# Substitutions in a minibinder against archaemetzincin

The target was archaemetzincin from Aquificota.

Target sequence: MNIRFIRLQPYSPEDNIDKNLLTGRLVEIFKTPVMWNSPVMIPQIAFDNYRNQYLGSYFLKDLLKFKKDNEIILGIVSKDLYEPELNFVFGVASPLTKTAVISTYRLHNSFYGIPENYEIFMDRVTKEAVHEIGHTLGLGHCPNPECVMHFSNSIEDTDRKSYYFCPSCYKKVLSSLGL

Starting binder sequence: MTDEEIRQKQAELQENSPEYRAVYRRFREVAEDPSLSPEEVEKEQMKLLEKAGKLVGAEDNLEEFAAYFIVFQ

In silico complex, binder last:
């Protein structure tokens, strides 16, 4: 079955993302049209006051409201995400519903106490988006530390890897897309 | 079954059910099995989702359950 669109769902408040740049990178990689939705309010029911974080998997369910048939939907949030038993996550994905979400919260240099760099920020956003979309296409983690599917424990791991798939992972991506 | 009830039952089964843990573990392993195509991964994972949904009692909410069942980071 061919995926007709990759749909991007921003949640308010939005981060300052270069939408044309991200769109161009995703189209190049996935050979699939990208559609941006208007932002929707971040669901406060997902917020954990003790953690000061939102439950990432709640967004996977919430995104079903905005998803159309034969699409992948990627939520983009500017707030910090967690999953049970983890201190935080950069993103999460559900392969069976074709839903994913990323957080830009920890992708800013300022989170780590260093001067902002927008090019690095956009590369990190691209890496997380491509990684989570890869999961929606049935890919697991890759042992190659330069592959976008390599698991990131930290921002240093993210910075080490490319936003491209290695050749073996990319064959799986193209196969899943019917290309 | 409500979202909260599903999540509570999953947590209970994860702690107390070897059968549920085996289904959960196999779901994750299938994504990393080099002998499976993406199509075979999705088919096998759907069977495992149905099994886990039955154990939880979420057969009427399977799509919503799928969003919570296993998430990848």
């Amino acid at each position: 079955m061919n995926i007709r669109f990759i749909r991007l769902q921003p949640y308010s408040p939005e981060d300052n993302i270069d939408k044309n740049l991200l769109t161009g990178r995703l189209v190049e990689i996935f050979k699939t049209p990208v559609m941006w939705n208007s932002p929707v309010m971040i669901p406060q029911i997902a917020f954990d006051n003790y953690r000061n974080q939102y439950l990432g998997s709640y967004f996977l369910k919430d995104l079903l409201k905005f998803k159309k048939d034969n699409e992948i939907i990627l939520g983009i949030v500017s707030k910090d995400l967690y999953e049970p038993e983890l201190n935080f996550v950069f993103g999460v994905a559900s392969p069976l519903t074709k839903t994913a979400v990323i957080s830009t919260y920890r992708l800013h240099n300022s989170f780590y106490g260093i001067p902002e760099n927008y090019e690095i920020f956009m590369d990190r956003v691209t890496k997380e988006a491509v990684h989570e979309i890869g999961h929606t296409l049935g890919l697991g983690h890759c042992p190659n530390p330069e592959c976008v599917m390599h698991f990131s424990n930290s921002i240093e791991d993210t910075d080490r890897k490319s936003y491209y798939f290695c050749p073996s992972c990319y064959k799986k991506v193209l196969s899943s897309l019917g290309l | 079954m409500t979202d909260e009830e599903i999540r509570q039952k999953q947590a209970e089964l994860q702690e107390n059910s070897p059968e549920y843990r085996a289904v959960y573990r196999r779901f994750r392993e299938v994504a990393e099995d080099p002998s499976l195509s993406p199509e075979e991964v999705e088919k096998e994972q759907m069977k495992l989702l149905e099994k886990a949904g039955k154990l939880v009692g979420a057969e009427d909410n399977l799509e919503e359950f799928a969003a919570y069942f296993i998430v990848f980071q």

All structures and binding outcomes described here were computed, and none was measured in an experiment.

## A to I at position 66

Changing A to I at binder position 66 decreased predicted affinity relative to the starting design. In helix 4, the backbone of A66 had hydrogen-bonded to target S94. The mutant could not be placed reliably on the target, perhaps because a larger side chain obstructed that close approach.

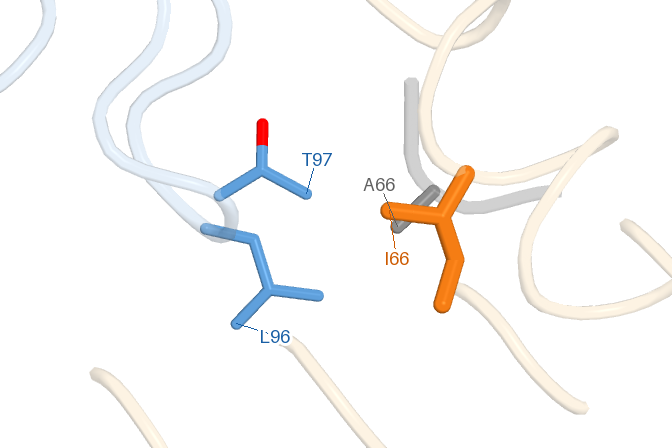
A to I at position 66, with the old side chain gray, the new one orange and target L96 and T97 blue. Only one of the repeated predictions is pictured each time, with dashes for its possible hydrogen bonds; some don't hold up in repeat predictions, and the text doesn't count them.

## A to F at position 66

A to F at the same position also gave a poorer predicted binder. The binding geometry again became uncertain, suggesting little room for either branched or aromatic bulk. The starting sequence remained the working design.

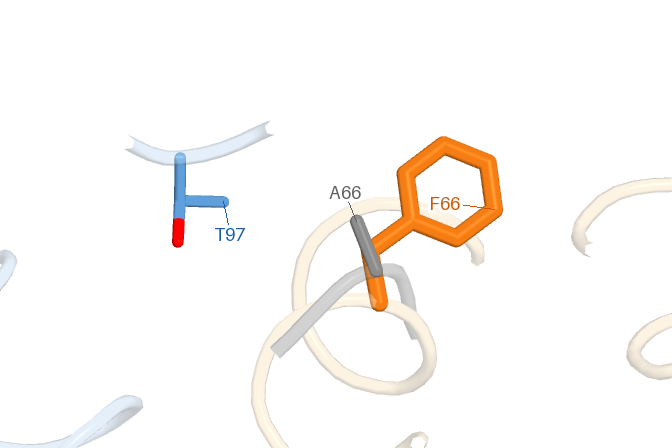
A to F at position 66, with target T97.

## E to N at 39, Y to W at 68, Q to V at 73

Together, E to N at position 39, Y to W at position 68 and Q to V at position 73 left predicted affinity about the same. N39 in helix 3 only grazed target M1. W68 in helix 4 stayed against target K61 but exchanged S57 for Y58, while the terminal V73 retained glutamine's contacts with target V89, F151 and H131. None of these substitutions was kept.

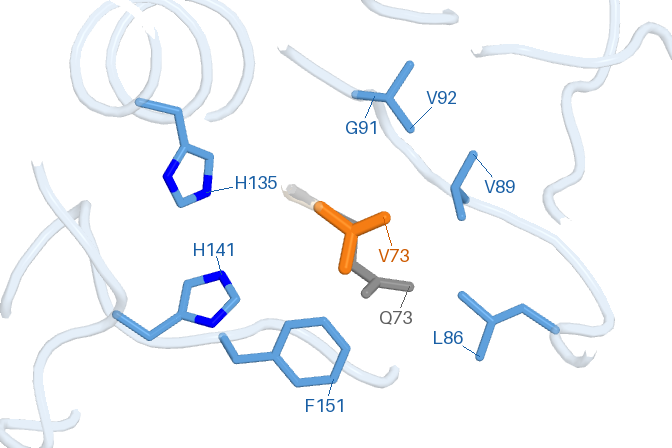
Q to V at position 73, with target residues including V89, H135 and F151.

## L to I at position 49

The modelled interface deteriorated with L to I at position 49. L49 in helix 3 had rested against target L96, but the mutant had no dependable bound arrangement. Both side chains are hydrophobic and equal in size, so isoleucine's branching nearer the backbone may have spoiled the fit.

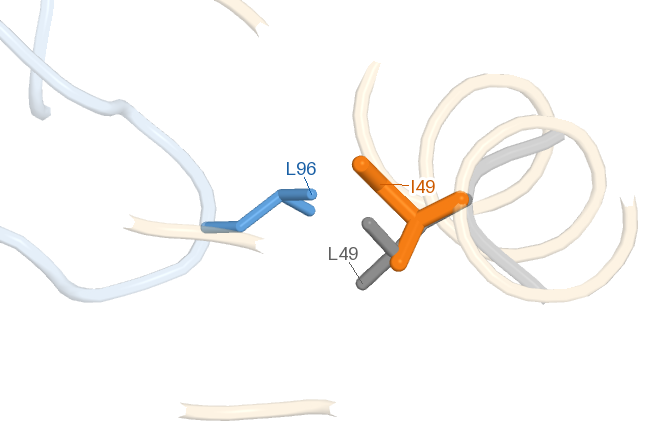
L to I at position 49, with target L96.

## V to Q at 41, Y to L at 68, F to A at 72

Predicted affinity decreased when V to Q at position 41, Y to L at position 68 and F to A at position 72 were combined. Previously, V41 had brushed target G138, Y68 had lain against S57 and K61, and F72 had contacted H135 while hydrogen-bonding to the backbone of A93. Losing both rings may have mattered, but the mutant's placement was uncertain and no single substitution could be blamed.

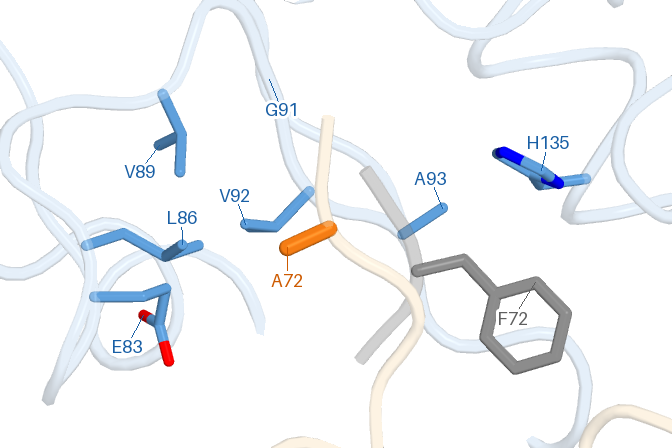
F to A at position 72, with target residues including V92, A93 and H135.

## E to F at position 39

E to F at position 39 made no appreciable difference to predicted affinity. Neither side chain held a lasting contact with the target, so the added hydrophobic surface apparently went unused. The starting sequence was still the working design.

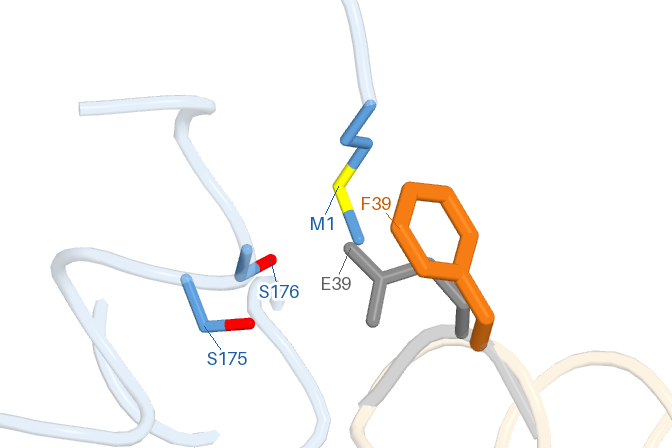
E to F at position 39, with target M1, S175 and S176.

## V to K at position 41

With V to K at position 41, predicted affinity increased greatly. Valine had scarcely reached target G138 from helix 3, whereas lysine hydrogen-bonded to that residue's backbone. A long side chain ending in a donor plausibly suited this target loop. Binder E32 also gained a hydrogen bond to target H141, as did the backbone of binder P34 to target K172. This mutant became the working design.

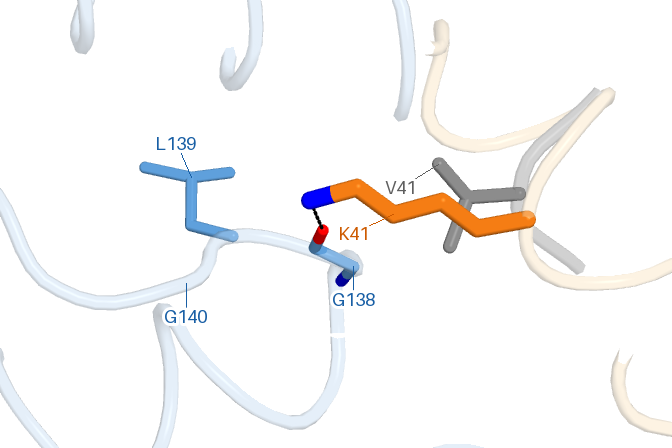
V to K at position 41, with target G138, L139 and G140.

## Q to N at position 73

The modelled interface improved with Q to N at position 73. Glutamine had touched target L86, V89 and F151, with backbone hydrogen bonds to H131, H135 and H141. Asparagine instead sat against target F90 and G91, paired backbones with G91, and hydrogen-bonded to E128 and H131. The shorter amide may have let the binder's tail settle along the target strand. N73 was carried forward.

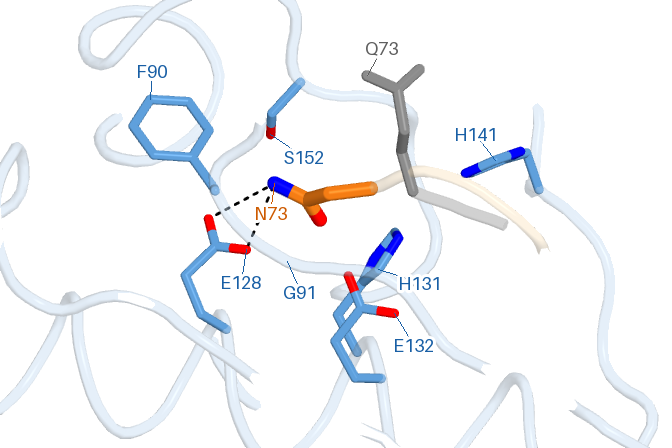
Q to N at position 73, with target residues including F90, G91, E128 and H131.

## Q to M at position 45

Q to M at position 45 produced a poorer predicted binder and was not kept. Methionine in helix 3 preserved the contact with target L96 and added P95. Although other contacts appeared too, binder M46 lost target L96, F69 lost its backbone hydrogen bond to target S94, and I70 lost target S57. Those losses may have outweighed the gains.

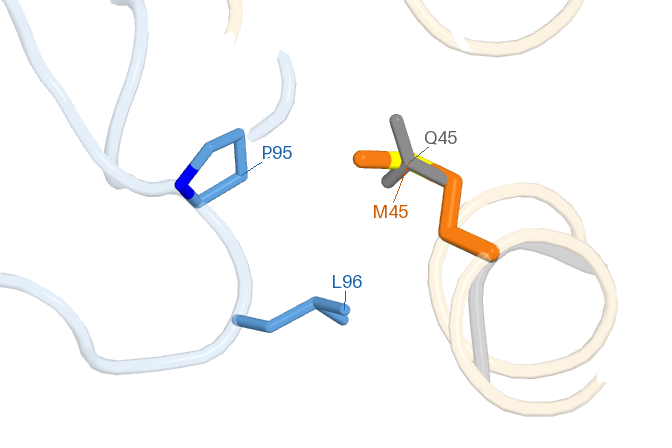
Q to M at position 45, with target P95 and L96.

## E to V at 64, F to P at 72

Pairing E to V at position 64 with F to P at position 72 increased predicted affinity. V64 in helix 4 leaned on target K61, which glutamate had only skimmed. In the tail, F72 had by then been contacting target E83, L86, V92 and H141, of which proline kept only L86. Binder N73 gained a hydrogen bond to the backbone of target F90.

Valine may have suited the hydrocarbon stem of target K61, and proline may have stiffened the tail, but their effects were not separated. Both entered the working design.

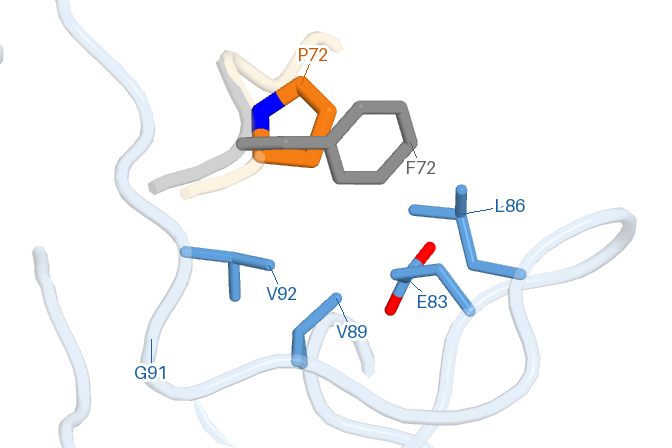
F to P at position 72, with target residues including E83, L86 and V92.

## Q to K at 8, Q to M at 45, F to L at 65

A better predicted binder resulted from Q to K at position 8, Q to M at position 45 and F to L at position 65, and all were kept. Positions 8 and 65, in helices 1 and 4, made no persistent target contact before or after. M45 again reached target P95 as well as L96, now without losses elsewhere. Since methionine alone had been unfavorable in an earlier background, the contacts did not establish the source of the gain.

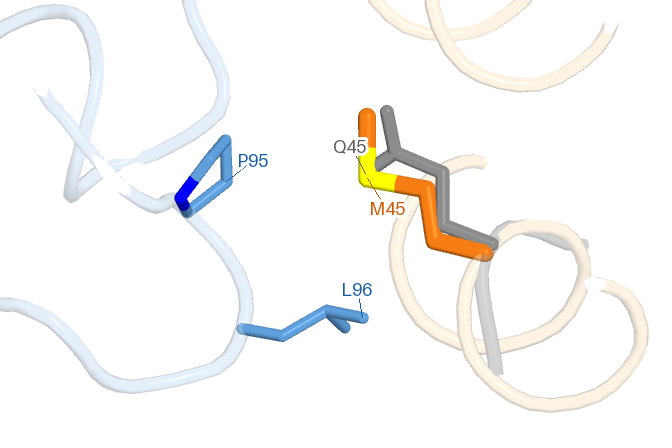
Q to M at position 45, with target P95 and L96.

## F to W at position 27

Predicted affinity held roughly steady after F to W at position 27. Either ring in helix 2 covered target P95 and L96, so the larger one found no new partner. Elsewhere, binder D3 lost its salt bridge to target K61. The working design retained F27.

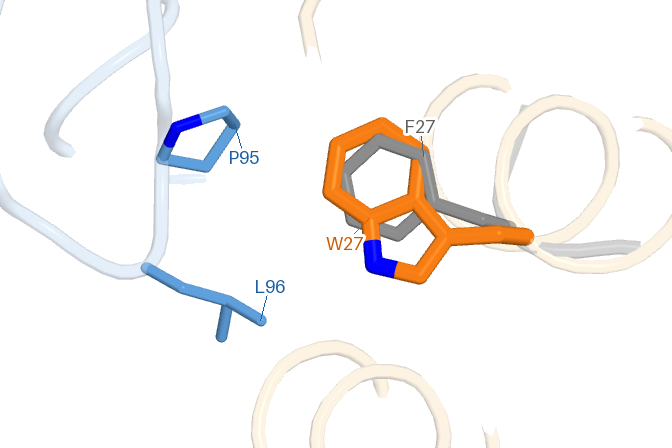
F to W at position 27, with target P95 and L96.

## A to H at position 67

The modelled interface deteriorated sharply with A to H at position 67. Histidine touched target L60 and K61, as alanine had, but binder A66 lost its hydrogen bond to target S94, Y68 lost target S57, and R7 lost target Y58. The larger residue probably disturbed the seating of helix 4.

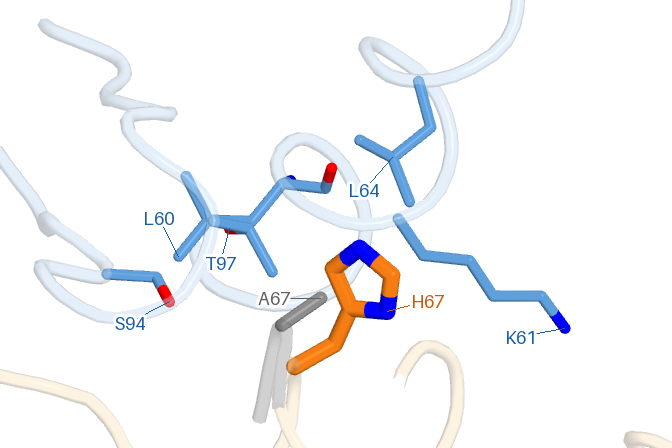
A to H at position 67, with target L60, K61, L64, S94 and T97.

## D to P at 3, A to I at 67

D to P at position 3 together with A to I at position 67 decreased predicted affinity. Proline removed the salt bridge from helix 1 to target K61. I67 met target K61 and L64 instead of L60 and K61, and binder Y68 lost its hold on target S57 and K61. Lost charge pairing, added bulk or both could have been responsible.

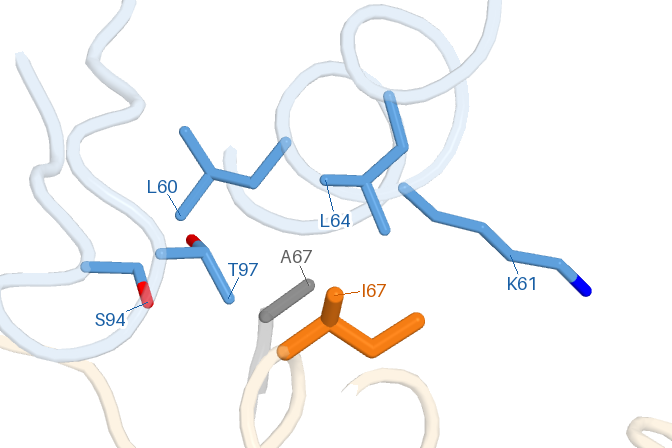
A to I at position 67, with target L60, K61, L64, S94 and T97.

## Y to S at 68, I to F at 70

The mutant with Y to S at position 68 and I to F at position 70 was a poorer predicted binder. F70 in the tail kept target L60, E83 and V92 and added S57 and S94. However, serine gave up tyrosine's contacts with target S57 and K61, while binder D3 and R7 disengaged from target K61 and Y58, respectively. These losses may have dominated, though neither substitution was tested alone.

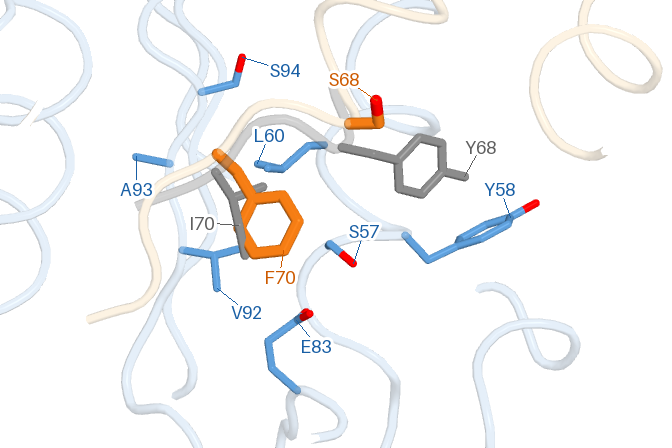
I to F at position 70 and Y to S at position 68, with target residues including S57, L60, E83 and V92.

## The final design

The best design carried K8, K41, M45, V64, L65, P72 and N73. Its predicted affinity was far higher than that of the start, and its interface was modelled with confidence.

Final binder sequence: MTDEEIRKKQAELQENSPEYRAVYRRFREVAEDPSLSPEEKEKEMMKLLEKAGKLVGAEDNLEVLAAYFIVPN

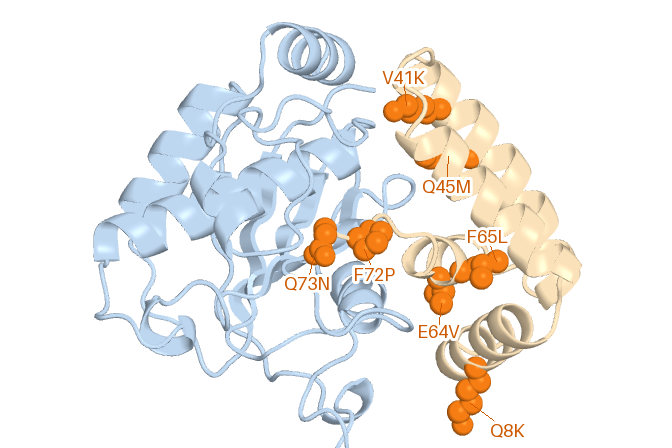
The whole final complex, with the target pale blue, the binder pale orange and side chains that differ from the start as orange spheres.

## What the predictions favored

The clearest preferences were for a long hydrogen-bond donor, lysine, at binder position 41, reaching the backbone of target G138, and a short amide, asparagine, at position 73 beside target F90 and G91. Along the final tail, hydrophobic I70 met target L60, E83 and V92, and V71 paired backbones with target A93.

Around target L96, the final model placed hydrophobic binder residues F27, M45, M46 and L49. Shape appeared to matter here: leucine was favored over isoleucine at 49, and tryptophan offered no advantage at 27. M45, like K8, V64, L65 and P72, was supported only in combination.

Against target S57, L60, K61 and S94, the predictions favored alanine at binder positions 66 and 67. Less directly, they supported an aromatic residue at 68 and an acidic partner for target K61 at 3. They argued against adding bulk at 66 or 67 and against trading established contacts for more local packing.